# Fitting a helical minibinder to a DUF7678 domain

How does a helix settle onto a surface that mixes grease with both kinds of charge? This site on a DUF7678 domain-containing protein offers strands bearing nonpolar side chains, with acidic and basic groups around them. A binder has to cover the former without stranding the latter away from water or a partner.

The target sequence: MWQEGIFTSHNRKVVYLAKVSTEPFEDGIDNGRIFKLGVDVDGEEVISYDRGWEMYPEDKSLEEILDQILERFPA

The starting design, a 92-residue minibinder: QRRRRRRQRRKSLSELIEEILEIFREMLRQLFRKILRKFRRLIDIILQGDDDDDDEVTTRRKLLEIVEDIRDAFILFHFRFFQRIEQALEQQ

Predicted structure:
């Protein structure tokens, strides 16, 4: 199930598209429900996951953005 | 009388077009590499069969997952490309 969202973090525009399973499973981020994810910040691709990491969050602000997205789809 | 243009806050049309084409080129290159990697795995399963756990249910599941992953790569590309374009246009 595809889920999109837009929000602001530290005055930057965050846009994401995630594919979310009904239940947590091993292909998900941290064995969670998101198993495909693309995240753009101010028009730049910063996070990409496709049943495994393609582009890992590089710093703590990006890790916070990832956590905000994961919290939207709790187990 | 001559008035100063407000051009110093905006890109020219040609500069904007060049930026959009470069975004498209780079994203398409990344998409192409991803599709080829997934398509190669699909072909390997078809030509060699399944050499590890070998039952037909598992093989069919693997093939369906790869097909889903190929379709999903286009969905992510479509979404991300238009978001990048919209962002570039809004900065003007």
């Amino acid at each position: 199930m595809w889920q999109e969202g837009i929000f602001t973090s530290h005055n930057r525009k965050v846009v994401y598209l995630a594919k979310v399973s009904t239940e947590p499973f091993e292909d998900g981020i941290d064995n969670g429900r998101i198993f495909k994810l693309g995240v753009d910040v101010d028009g730049e691709e910063v996070i990409s996951y496709d049943r495994g990491w393609e582009m890992y969050p590089e710093d703590k602000s990006l890790e916070e953005i990832l956590d905000q997205i994961l919290e939207r789809f709790p187990a | 009388q001559r008035r100063r243009r407000r051009r110093q806050r905006r890109k020219s049309l040609s500069e904007l077009i060049e930026e959009i084409l470069e975004i498209f080129r780079e994203m398409l290159r990344q998409l192409f590499r991803k599709i080829l990697r997934k398509f190669r795995r699909l072909i390997d399963i078809i030509l060699q069969g399944d050499d590890d756990d070998d039952d037909e249910v598992t093989t069919r599941r693997k093939l369906l997952e790869i097909v889903e992953d190929i379709r999903d790569a286009f969905i992510l590309f479509h979404f991300r490309f238009f978001q990048r374009i919209e962002q570039a246009l809004e900065q003007q």

The binder's second helix lies across target W2, V15 and L17, while its first helix reaches toward target D50 and E54. All structures and binding outcomes here are computed, and none is measured. Each trial mutates the parent sequence, meaning the best design so far, and is compared with it.

1. Q: True or false: K34G+D69F+D72I changes predicted binding very little. A: False; predicted binding deteriorates sharply. In the parent, binder K34 pairs with target D50 and E54, binder D69 with target K36 and R51, and binder D72 with target K19 and K36. The variant has no reliable placement, so its contacts are unknown. Stripping charge from all three positions plausibly leaves those target groups without partners.

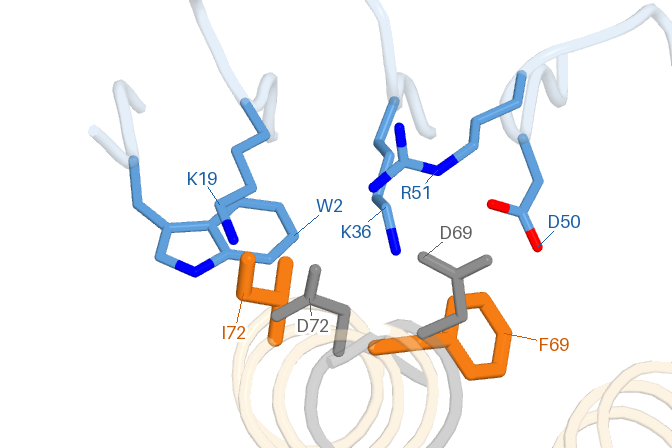
D69F and D72I overlaid on the parent's pose near target W2, K19, K36, D50 and R51, with old side chains gray, new ones orange and target residues blue. In every panel, a dashed line is a polar contact in that particular model; the text counts only contacts that most of the models share.

2. Q: Is R80K+Q83I deleterious to binding? A: Yes, the prediction is worse. On the second helix, R80 bridges target D40 and E45. Lysine keeps the E45 salt bridge and touches target G38, but loses D40. I83 rests on target V15, as glutamine did. Arginine's broad, forked tip may span the two acids better, though the mutations are not tested separately.

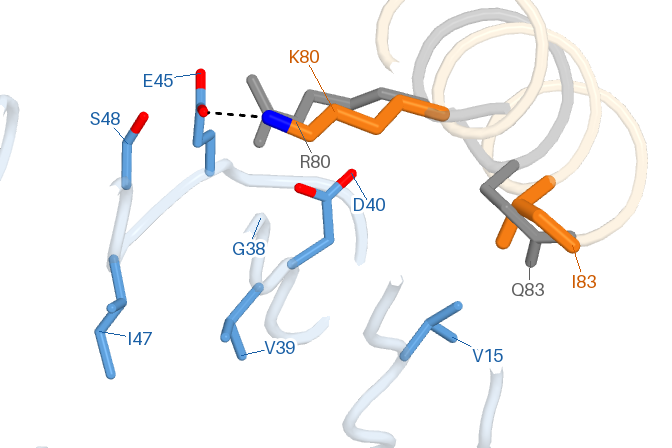
R80K and Q83I with target V15, G38, D40 and E45.

3. Q: Thinking about F79N+R80N+Q87N for the binder. Worth it? A: Probably not; binding is predicted to fall steeply. The parent's F79 covers target E4, V15, Y16 and L17, R80 holds its acidic partners, and Q87 leans on the target's D42–G43 loop. Short, neutral asparagines likely cannot supply the same reach, but no dependable complex emerges to show which loss matters.

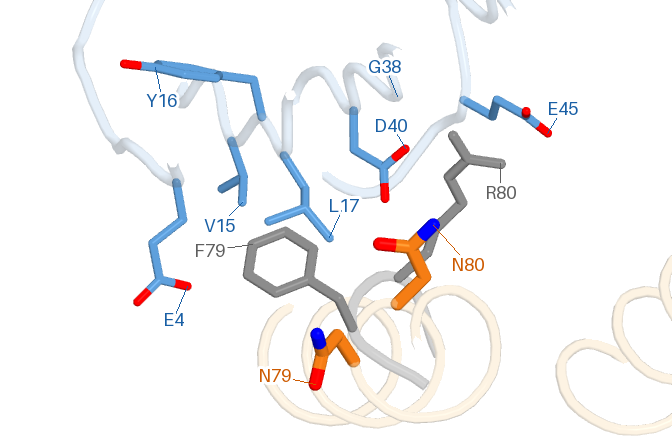
F79N and R80N superimposed on the parent's pose beside target V15, L17, D40 and E45.

4. Q: True or false: K34R+F79L leaves predicted binding about where it is. A: False; it declines. R34 keeps the salt bridge to target E54 and adds a hydrogen bond to target S48, but gives up D50. L79 touches only target L17, a fraction of what phenylalanine covered, and neighboring binder R80 shifts its packing. Either mutation could be responsible.

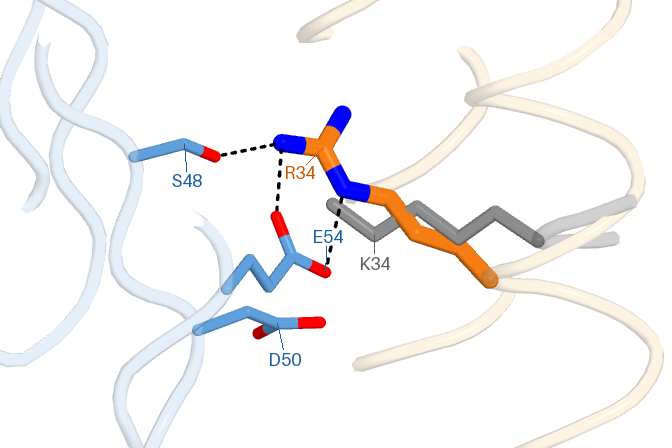
K34R with target S48, D50 and E54.

5. Q: Does D72V+R80N harm binding? A: Yes, severely, according to the prediction. Binder D72 normally sits against target W2 while pairing with K19 and K36. Valine cannot neutralize those lysines, and asparagine cannot replace R80's salt bridges. Losing charge pairs at two separate points along the helix may be why the variant finds no convincing position.

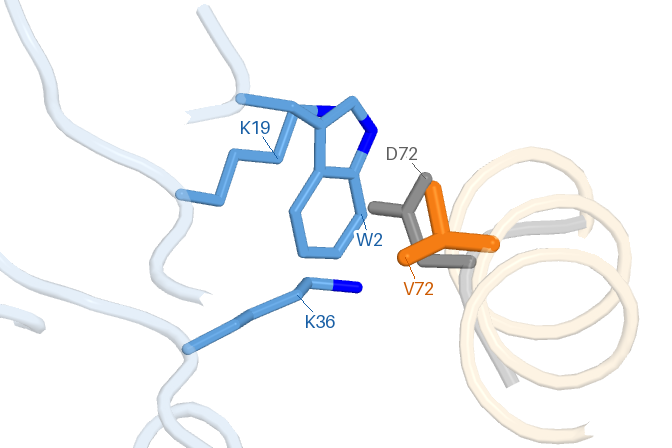
D72V placed on the parent's pose among target W2, K19 and K36.

6. Q: Would K38G+F79Y be worth making? A: Not for binding; no real change is expected. Glycine drops the first helix's K38 salt bridge to target D50, but binder R37 picks up that acid, and binder R33 and Q30 find target E54 and E45. Y79 stays on target E4, V15 and L17, losing Y16 while hydrogen bonding to E4. The gains and losses may cancel.

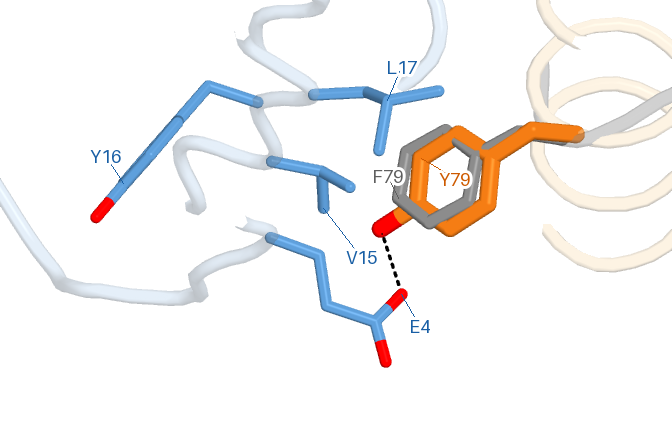
F79Y with target E4, V15, Y16 and L17.

7. Q: True or false: K34Q+E65Q makes little difference to predicted binding. A: False; it gets worse. Q34 offers only a hydrogen bond to target E54, where lysine paired with both E54 and D50. On the second helix, Q65 still lies against target R51 and removes a negative charge near target D27. Any relief from that repulsion seems too small to cover the lost attraction.

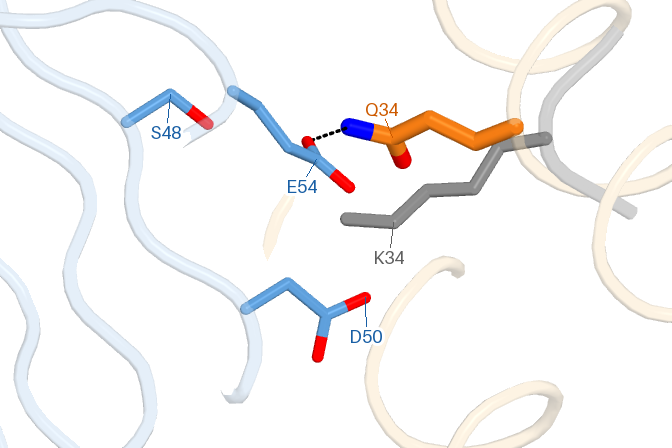
K34Q beside target S48, D50 and E54.

8. Q: Is K38Y+E68I+D72M bad for binding? A: Yes, the predicted loss is large. Binder E68 pairs with target K19 and R51, so replacing it together with D72 removes both of K19's acidic partners. K38's link to target D50 goes too. With no trustworthy pose to inspect, we can only infer that nonpolar bulk substitutes poorly for these charges.

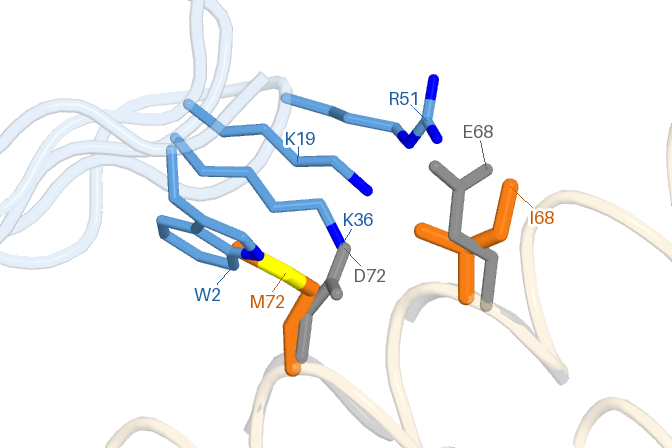
E68I and D72M overlaid on the parent's pose near target W2, K19, K36 and R51.

9. Q: How about R80T+R84K? A: Probably not worth it; weaker binding is predicted. T80 only grazes target D40, and both of arginine's salt bridges disappear. K84 preserves the hydrogen bond that R84 makes to the backbone of target G43. That makes position 80 the likelier culprit, since threonine is short and uncharged.

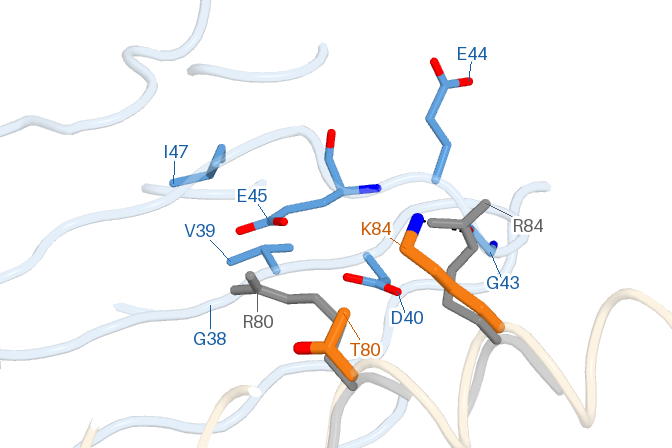
R80T and R84K with target D40, G43, E44 and E45.

10. Q: True or false: K34N+D72V barely alters predicted binding. A: False; it drops drastically, and the binder cannot be placed with confidence. Binder R80 is intact this time, but the charges facing target D50 and E54 from position 34, and K19 and K36 from position 72, are gone. Other K34 replacements keep a pose when D72 is retained, which casts suspicion on D72V without isolating it.

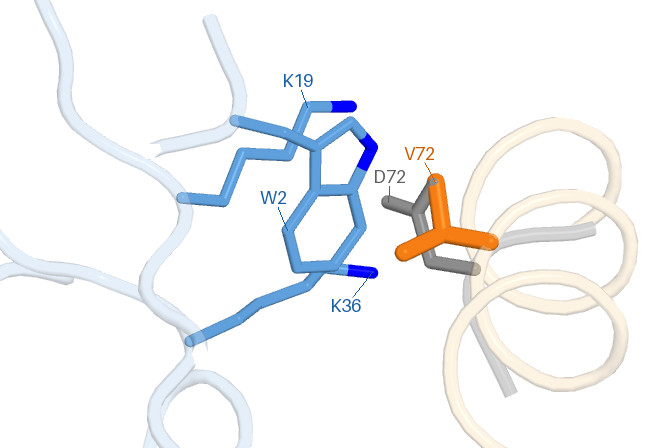
D72V superimposed on the parent's pose next to target W2, K19 and K36.

11. Q: Is I75V+F79K detrimental to binding? A: No, it is predicted to be roughly neutral. V75 still touches target W2. K79 exchanges the ring's broad coverage for packing on target W2 and L17, presumably through its hydrocarbon stem, so an aromatic residue appears optional here. Binder R80 also loses its salt bridge to target E45; the contacts do not explain why this costs so little.

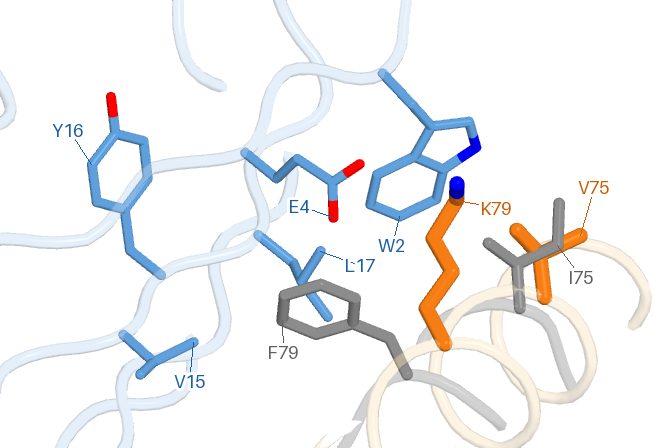
I75V and F79K with target W2, E4, V15, Y16 and L17.

12. Q: Is there a case for E68A+R80E? A: Probably not; predicted binding falls a long way, leaving no credible pose. Alanine removes E68's salt bridges to target K19 and R51. Glutamate at binder position 80 would face target D40 and E45, likely turning attraction into repulsion.

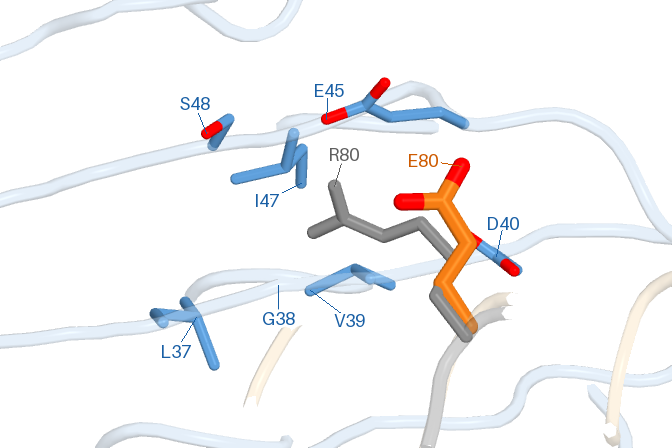
R80E laid over the parent's pose near target G38, D40 and E45.

13. Q: True or false: E68K+Q87A has little effect on predicted binding. A: False; it weakens. K68 makes no lasting contact, as might be expected of a positive charge facing target K19 and R51. A87 loses glutamine's touch on target D42 and G43. The complex still forms in the prediction, but both positions have let go.

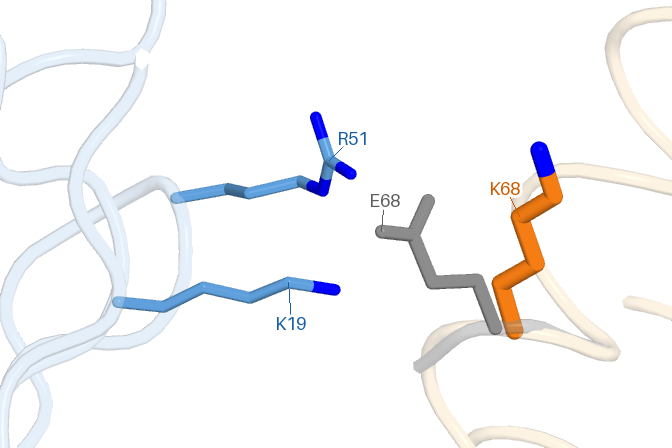
E68K with target K19 and R51.

14. Q: Is L76M+R84Q deleterious to binding? A: No; it is predicted to be advantageous. In the middle of the second helix, M76 keeps leucine's contact with target W2 and trades L17 for L37. Q84 retains the hydrogen bond to the target G43 backbone and adds one to D40. Methionine's flexibility, the extra hydrogen bond, or both may help. Both mutations enter the parent sequence.

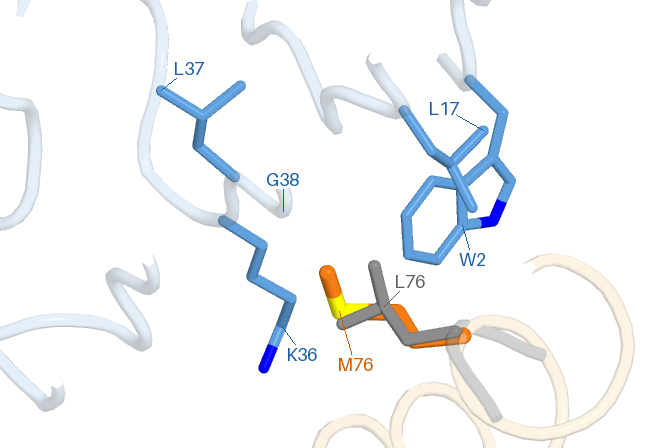
L76M with target W2, L17, K36, L37 and G38.

15. Q: Thinking about L63A+Q83V+Q87H. Worth it? A: Probably, yes. A gain in binding is predicted. V83 packs on target D40 as well as V15. Where the parent's Q87 touches just target G43, histidine also packs on D42 and hydrogen bonds to its backbone. Binder M76 now reaches target L17 and G38 too, while position 63 has no persistent target contact before or after. A closer fit at the helix end seems the likeliest explanation, and all three mutations carry forward.

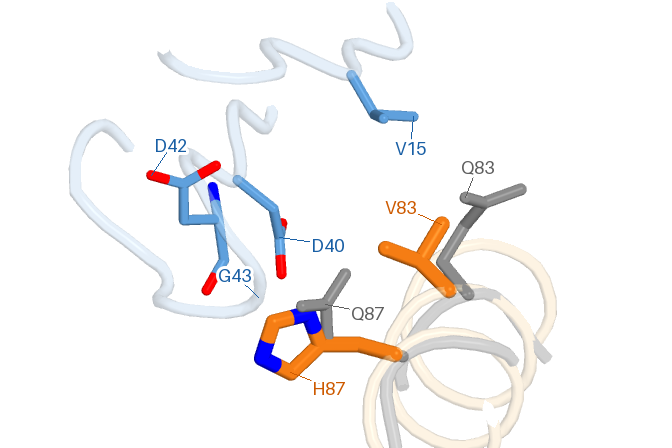
Q83V and Q87H with target V15, D40, D42 and G43.

16. Q: True or false: D72W+M76D hardly changes predicted binding. A: False; it deteriorates greatly, with no reliable pose. Tryptophan puts a bulky, uncharged ring where D72 paired with target K19 and K36. Aspartate puts a charge where M76 nestled among target W2, L17, L37 and G38. Each plausibly mismatches its surroundings.

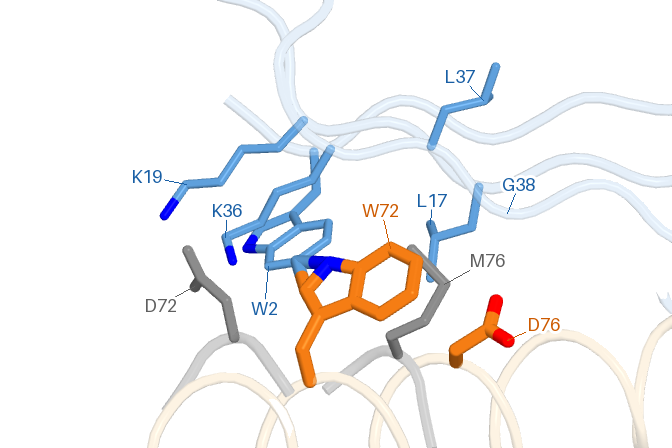
D72W and M76D overlaid on the parent's pose among target W2, L17, K19, K36, L37 and G38.

The best design comes from trial 15 and carries L63A+L76M+Q83V+R84Q+Q87H. Its predicted binding is far better than the starting design's, and its modelled interface is confident. It also shows salt bridges from binder E90 to target K13 and from binder E65 to target R51.

The final sequence: QRRRRRRQRRKSLSELIEEILEIFREMLRQLFRKILRKFRRLIDIILQGDDDDDDEVTTRRKALEIVEDIRDAFIMFHFRFFVQIEHALEQQ

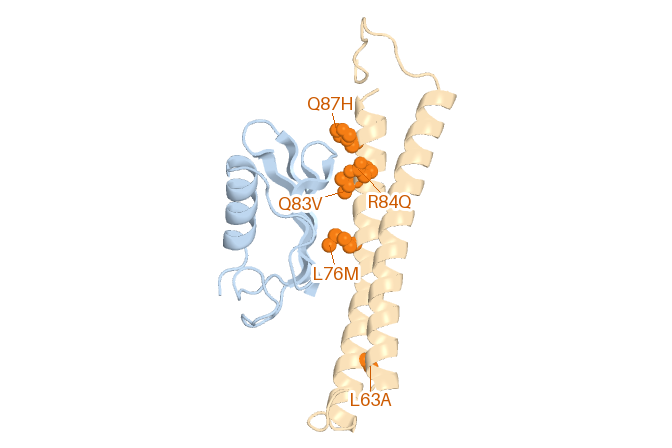
The final complex, with the target pale blue, the binder pale orange and side chains that differ from the start as orange spheres.

What does this target want? The predictions favor a nonpolar center held between matched charges. On the binder, that means acids at 68, 69 and 72 facing target K19, K36 and R51, lysine at 34 facing D50 and E54, and arginine at 80 facing D40 and E45. Every variant that replaces D72 loses its pose, though each has other mutations too.

In the center, the predictions favor methionine at binder position 76 against target W2 and L17. Position 79 accepts phenylalanine, tyrosine or lysine in the combinations tried, and 75 accepts isoleucine or valine. Toward the helix end, the favored set is V83 on target V15, with Q84 and H87 hydrogen bonding around target D40, D42 and G43. Avoid trading the paired acids for hydrophobic residues, shortening R80, reversing the charge at 68 or 80, or putting an acid at 76.